Target, a type II toxin-antitoxin system RelE/ParE family toxin from Shewanella algae: MNMNYSVVWEDDGVSDRLQHIEHLFENAGEAVAVKANNKVSSATDLLSASPYMGVGWSGKGRRLNIPALKISLFYSVDDEMKEVRISRMLHNSIRL

Starting binder, a nanobody (VHH), numbered sequentially like the target: QVQLQESGGGLVQAGGSLRLSCAASGNISSFSIMGWYRQAPGKEREFVASITSDGGTDYADSVKGRFTISRDNAKNTVYLQMNSLKPEDTAVYYCAVYNDDDDDDVPPRLYWGQGTQVTVSS

The two are predicted to dock like this:
Amino acid sequence: MNMNYSVVWEDDGVSDRLQHIEHLFENAGEAVAVKANNKVSSATDLLSASPYMGVGWSGKGRRLNIPALKISLFYSVDDEMKEVRISRMLHNSIRL
Amino acid sequence: QVQLQESGGGLVQAGGSLRLSCAASGNISSFSIMGWYRQAPGKEREFVASITSDGGTDYADSVKGRFTISRDNAKNTVYLQMNSLKPEDTAVYYCAVYNDDDDDDVPPRLYWGQGTQVTVSS
Repeated sequence: MNMNYSVVWEDDGVSDRLQHIEHLFENAGEAVAVKANNKVSSATDLLSASPYMGVGWSGKGRRLNIPALKISLFYSVDDEMKEVRISRMLHNSIRL
Repeated sequence: QVQLQESGGGLVQAGGSLRLSCAASGNISSFSIMGWYRQAPGKEREFVASITSDGGTDYADSVKGRFTISRDNAKNTVYLQMNSLKPEDTAVYYCAVYNDDDDDDVPPRLYWGQGTQVTVSS
């Protein structure tokens, strides 16, 4: 039985992702920005298939590190709605 | 390419214990997350426990306090010590490895083992 969750980017997560990609585009060029955005999509595709593959974070929250980008996705899993909700995408140097 | 082999399943009475092992072959990065999932007949596969290479652990609520995950990085092996087993723990247990790297040309991968049957009789 295959269980695929929907990936839902919350408003702050959308803003984080756009800001990261725009920064890369401006400072490293389109090819770098596209590759980074695809890496984020690959990670969230895996979360859709296996929502708990990240680590536990604060409370019920979860974190998935993307080492190549030096960022982490912060997310929660709603098993009732079958959703992975991405709340933030932050550089690993930022403490929460 | 990573291949996973589980072992340690079997039949046990309620209240008993089992220890599962999963050996990974191939290249496993220091960013990897190893873990255990389970699937009972007719049910969806569910998360049981996970562990990072630096020892951070996470558990499903249903197994907290009864199951302990551990990892031997030198052997690329993850273990699940299952104590105080209940009939509702009966399932096929799957080892899983999420592998990613700090090389932006290496895509992340999720690998699964073939599973090992755990049966807990009342």

The site combines helical residues (Lys35, Lys39, Leu46, Pro67), strand residues (Arg62, Leu64, Asn65) and a loop containing Tyr52 and Met53. The binder meets it mainly through its acidic CDR3 loop. All structures and outcomes here are computed, and none has been tested experimentally.

## Mutant 1

The binder's Asp58 and Asp100 form salt bridges with target Arg62 and Lys39, respectively, and Asp100 also touches Pro67. After Asp58Leu/Asp100Val, is the binder predicted to attach better?

No, far less well, and no reliable pose emerges. Losing two charge pairs may explain this, but neither edit can be singled out.

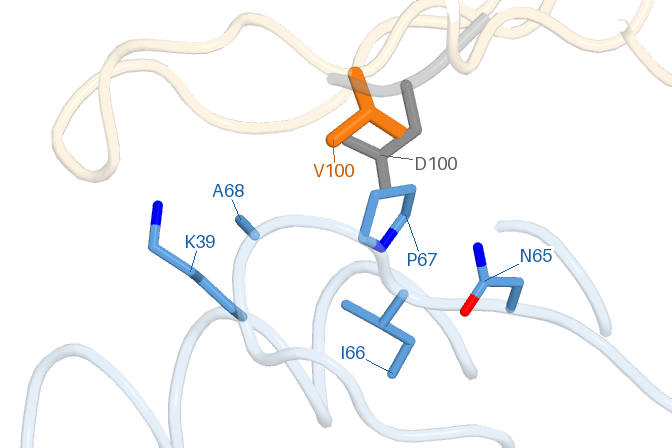
Asp100Val near target Lys39 and Pro67, with the old side chain gray, the new one orange and target residues blue. Throughout, dashed lines are the polar contacts of just the one model drawn; the text counts only contacts that most of the models share.

## Mutant 2

Tyr98 rests against target Leu46, Met53 and Leu64, while Val106's backbone hydrogen-bonds to Lys39. True or false: Tyr98Trp/Val106Gln is predicted to bind less tightly than the starting design.

True, much less tightly. The placement is too uncertain to show which edit matters.

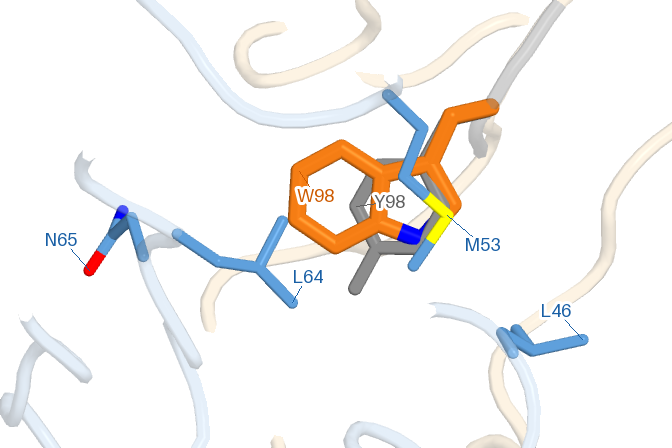
Tyr98Trp overlaid on the earlier pose, near target Leu46, Met53 and Leu64.

## Mutant 3

Asp101 only grazes target Lys39, Pro67 and Ala68; Pro108 lies against Lys39, Ser42 and Leu46. Does Asp101Thr/Pro108Leu leave predicted affinity intact?

It actually rises, making this the current lead. In a shifted pose, Thr101's backbone hydrogen-bonds to target Lys39. Leu108 touches Lys39 and Ala43, and its backbone bonds to Ser42. Leucine offers a backbone NH that proline lacks, which may help, though the edits share the credit.

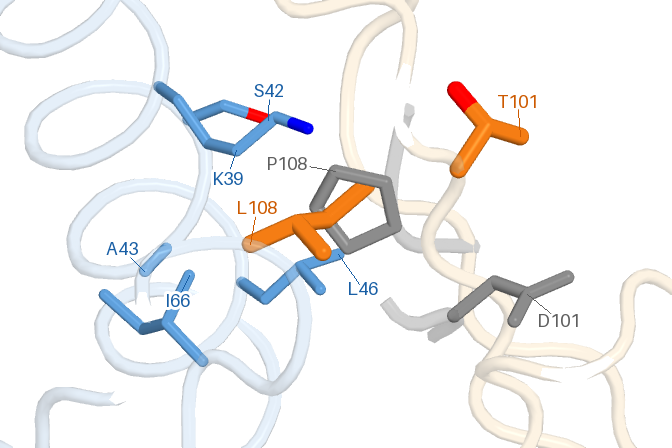
Pro108Leu/Asp101Thr near target Lys39, Ser42 and Ala43.

## Mutant 4

Tyr98 now touches target Leu46, Met53, Leu64, Asn65 and Pro67, and hydrogen-bonds to Asn65's backbone. Does Tyr98Trp alone weaken or strengthen the modelled grip?

It weakens it greatly. Tryptophan keeps only Met53 and Leu64, and other CDR3 contacts with Lys39 disappear. The bulkier ring, lacking a hydroxyl, probably fits this patch poorly.

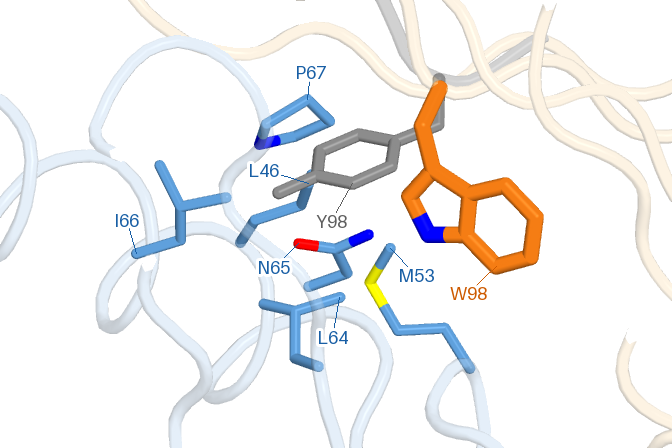
Tyr98Trp beside target Met53, Leu64 and Asn65.

## Mutant 5

Asn99 makes no lasting target contact. True or false: Asn99Gln strengthens predicted binding.

True, and it becomes the current lead. Glutamine makes no lasting contact either, so the contacts leave this gain unexplained.

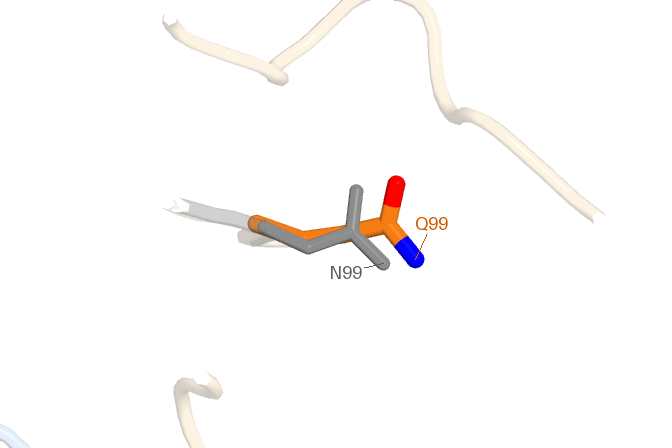
Asn99Gln, with no target residue close enough to draw.

## Mutant 6

Thr101's backbone hydrogen-bonds to target Lys39. Is the binder expected to attach better after Thr101Glu?

No, less well. That bond goes, as do the salt bridges from Asp104 to target Lys39 and from Asp105 to Lys35. Another negative charge may unsettle this acidic loop.

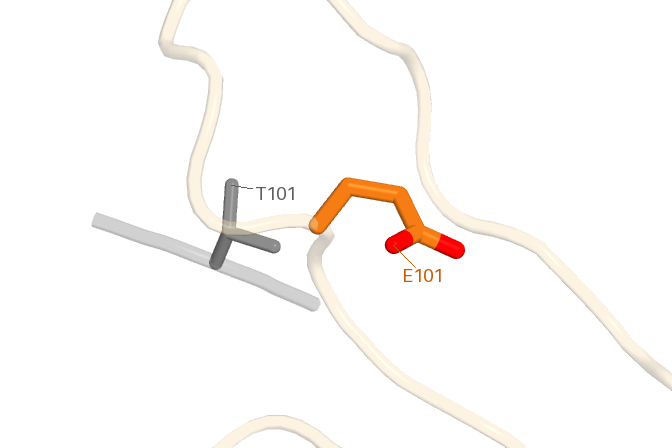
Thr101Glu, with the old binder overlaid on the new pose.

## Mutant 7

Leu110 sits against target Leu46 and Met53. True or false: Leu110Gln is predicted to bind less tightly than the current lead.

True, by a wide margin, with no dependable pose. A polar amide probably suits these greasy neighbors badly.

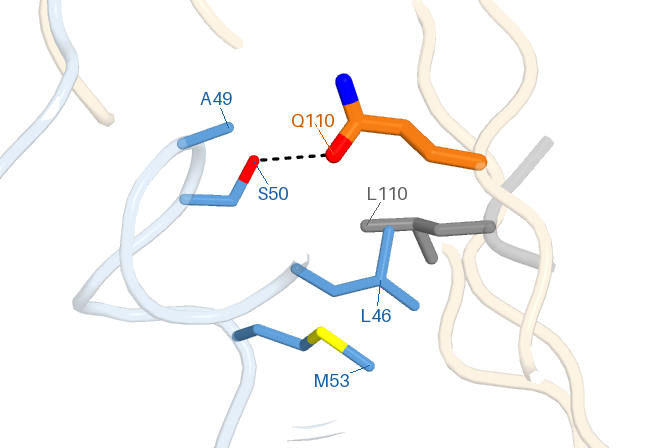
Leu110Gln near target Leu46 and Met53.

## Mutant 8

Thr101Asn again replaces the residue whose backbone bonds to target Lys39. Does computed affinity stay intact?

No, it drops. The bond survives, but Asp104 loses packing with target Lys39, and Asp105 with Lys35. Threonine may shape the loop better than asparagine or glutamate does.

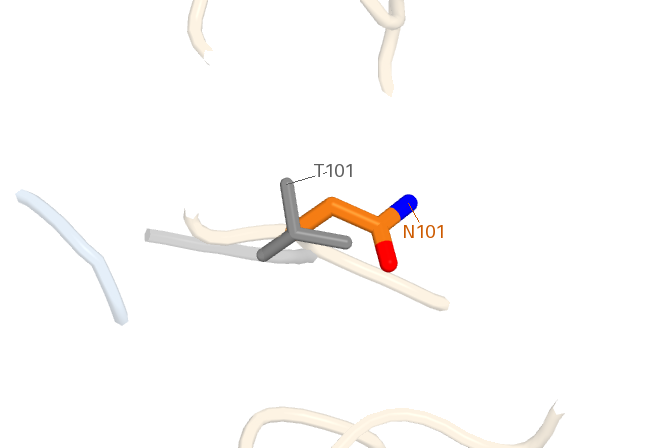
Thr101Asn, with no target residue close enough to draw.

## Mutant 9

Thr101Ser/Leu110Ile alters the residues meeting target Lys39 and the Leu46 and Met53 patch, respectively. Does the predicted grip weaken or strengthen?

It weakens sharply. Ser101 keeps the backbone bond, but Ile110 reaches only Met53, and Asp104 loses its salt bridge to Lys39. Leucine's shape may matter, although serine could also be responsible.

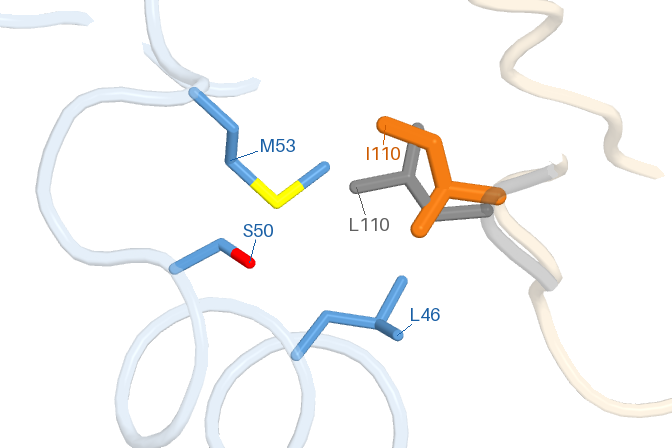
Leu110Ile near target Leu46 and Met53.

## Mutant 10

Asp100 pairs with target Lys39, touches Pro67 and hydrogen-bonds to Ala68's backbone. Leu108 contacts Lys39, Ser42 and Ala43. True or false: Asp100Gly/Leu108Met strengthens modelled binding.

False; it gets weaker. The pose shifts, Gly100 only brushes target Pro67, and Met108 lies against Ala43 and Ile66. Glycine's flexibility or methionine's different fit could be the cause.

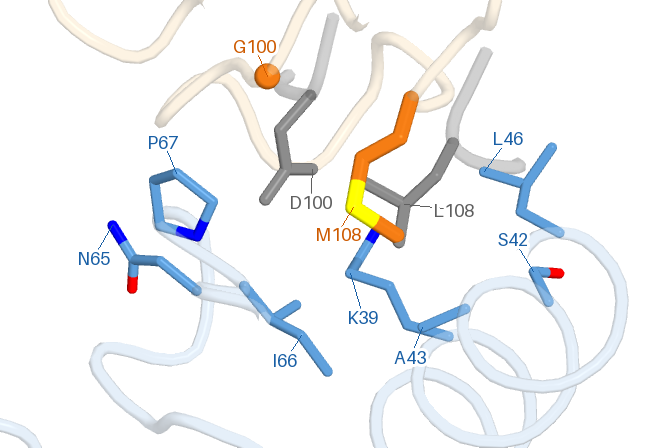
Leu108Met/Asp100Gly near target Ala43, Ile66 and Pro67.

## Mutant 11

Tyr98 covers the patch around target Met53 and Leu64, and Thr101 bonds to Lys39. Does Tyr98Ser/Thr101Ser improve predicted attachment?

No, it is far poorer, and no clear pose forms. Serine probably leaves the ring's space empty, though the two effects cannot be separated.

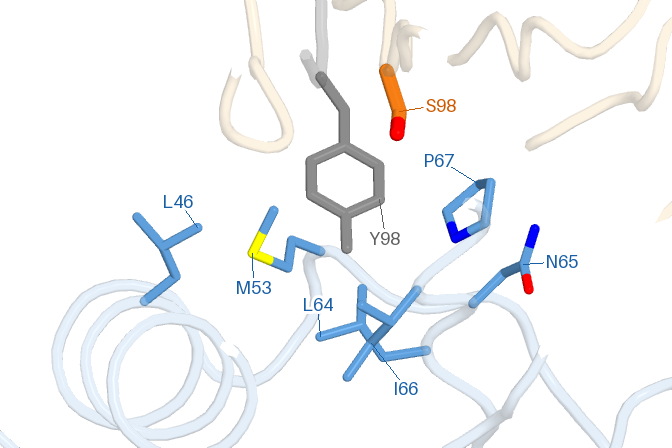
Tyr98Ser near target Leu46, Met53 and Leu64.

## Mutant 12

Asp100 still contacts target Lys39, Pro67 and Ala68. True or false: Asp100Ala is predicted to bind less tightly than the current lead.

False; it binds more tightly and takes over as the current lead. Ala100 touches only Pro67, so the salt bridge was dispensable. As the pose shifts, binder Ile33 meets target Gly54 and Val55, and binder Phe47 meets Tyr52, while Phe31 and Tyr37 lose contacts. A small methyl group may let the loop settle more comfortably against proline.

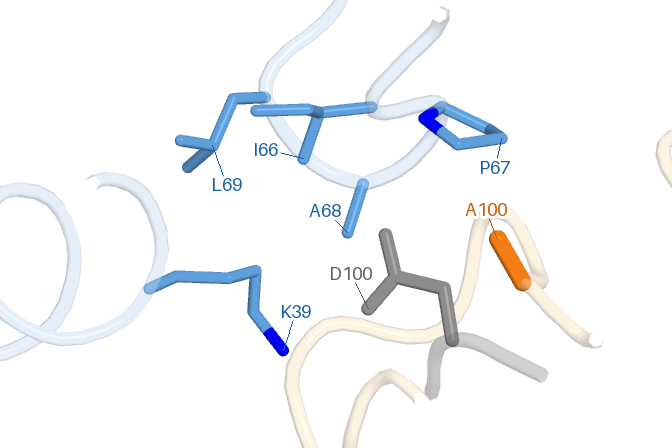
Asp100Ala near target Lys39, Pro67 and Ala68.

## Mutant 13

Asp104 packs and pairs with target Lys35, and its backbone bonds to Lys39. Does Asp104Gly leave expected affinity intact?

No, it falls steeply, and the pose becomes uncertain. Glycine removes the charge and probably loosens the loop.

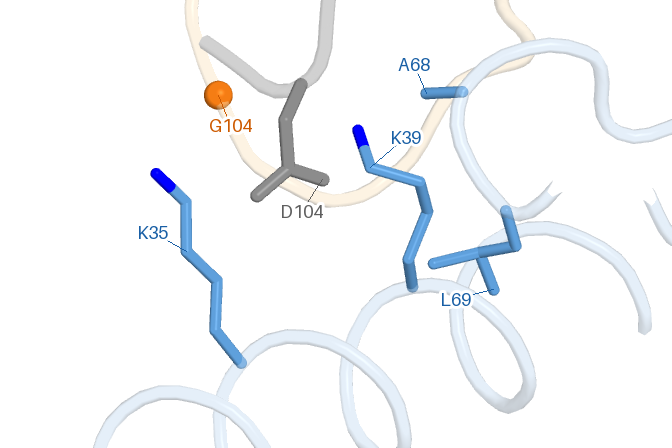
Asp104Gly overlaid on the earlier pose, near target Lys35 and Lys39.

## Mutant 14

Tyr98 holds target Leu46, Met53, Leu64 and Asn65's backbone, while Asp102 touches Pro67. Does Tyr98Leu/Asp102Asn weaken or strengthen the computed grip?

It weakens it severely, leaving no trustworthy pose. Leucine cannot supply tyrosine's hydrogen bond, but Asn102 may contribute too.

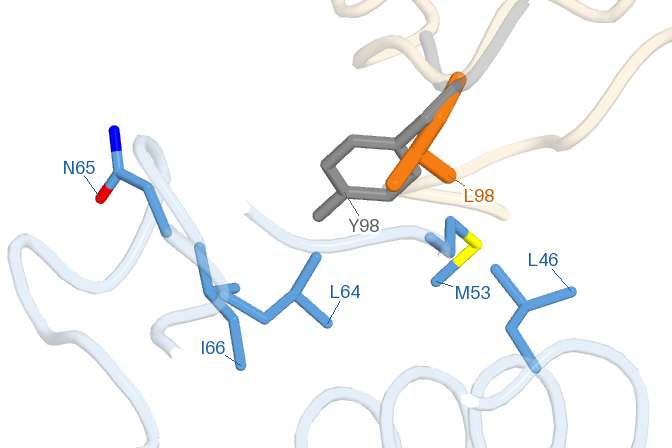
Tyr98Leu overlaid on the earlier pose, near target Leu64 and Asn65.

## Mutant 15

Ala100 touches target Pro67, and Asp105 forms a salt bridge with Lys35. True or false: Ala100Phe/Asp105Trp strengthens predicted binding.

False; it is much weaker, with no settled placement. Crowding by the rings and the lost charge are both plausible causes.

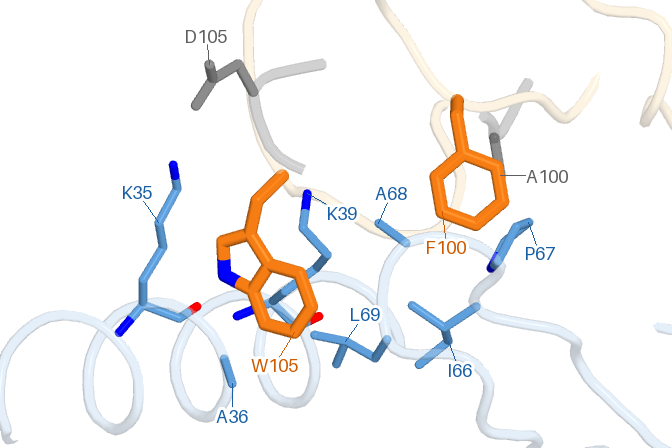
Asp105Trp/Ala100Phe overlaid on the earlier pose, near target Lys35 and Pro67.

## Mutant 16

Asp104 engages target Lys35 and Lys39, whereas Arg109 just skims Leu46. Is attachment predicted to improve with Asp104Glu/Arg109Phe?

No, it worsens greatly, and no convincing pose appears. Glutamate keeps the charge, so its extra length or the new phenylalanine may be at fault.

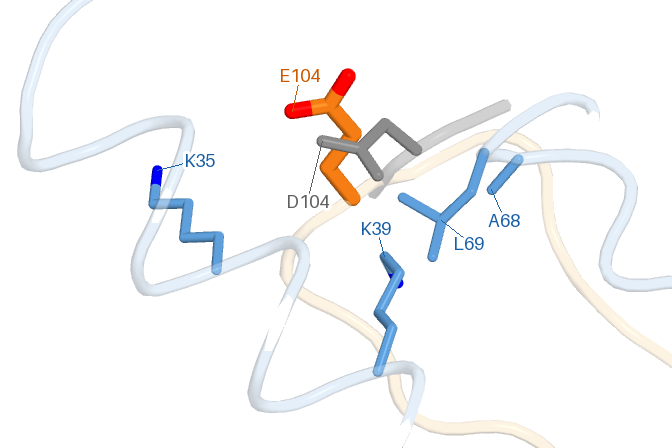
Asp104Glu near target Lys35 and Lys39.

## Mutant 17

Ile33 lies on target Gly54 and Val55, and Asp104 pairs with Lys35. True or false: Ile33Ala/Asp104Gln is predicted to bind less tightly than the current lead.

True, far less tightly. Ala33 only grazes target Met53. Gln104 keeps the backbone bond to Lys39 and touches Ala68, but leaves Lys35. Both losses probably count.

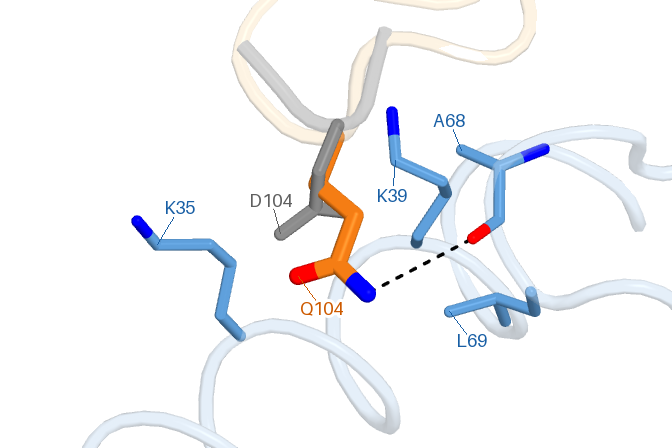
Asp104Gln near target Lys35, Lys39 and Ala68.

## What the target wants

Mutant 12 is the best design overall, with a confidently modelled interface and much stronger predicted binding than the start. It carries Asn99Gln/Asp100Ala/Asp101Thr/Pro108Leu.

Final sequence: QVQLQESGGGLVQAGGSLRLSCAASGNISSFSIMGWYRQAPGKEREFVASITSDGGTDYADSVKGRFTISRDNAKNTVYLQMNSLKPEDTAVYYCAVYQATDDDDVPLRLYWGQGTQVTVSS

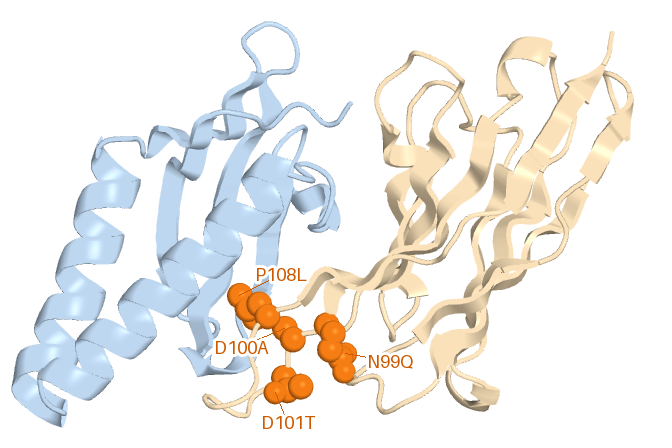
The final complex, with the target pale blue, the binder pale orange and side chains that differ from the start as orange spheres.

The predictions favor a hydrophobic core of binder Tyr98 and Leu110 over the patch around target Met53, with the tyrosine also bonding to Asn65's backbone. They favor small, neutral Ala100 against target Pro67, Gln99 for unclear reasons, and Thr101, whose backbone now bonds to that of target Ala68.

Acid appears best placed at binder position 104, facing target Lys35. Asp105 also pairs with Lys35, Asp58 with Arg62, and Leu108 and Ile33 add nonpolar packing, though these four were never edited alone.

The predictions argue against tryptophan at 98, glutamate or asparagine at 101, glycine at 104 and glutamine at 110. Every mutant replacing Tyr98, Asp104 or Leu110 fares far worse in the models, so these are the residues to protect first.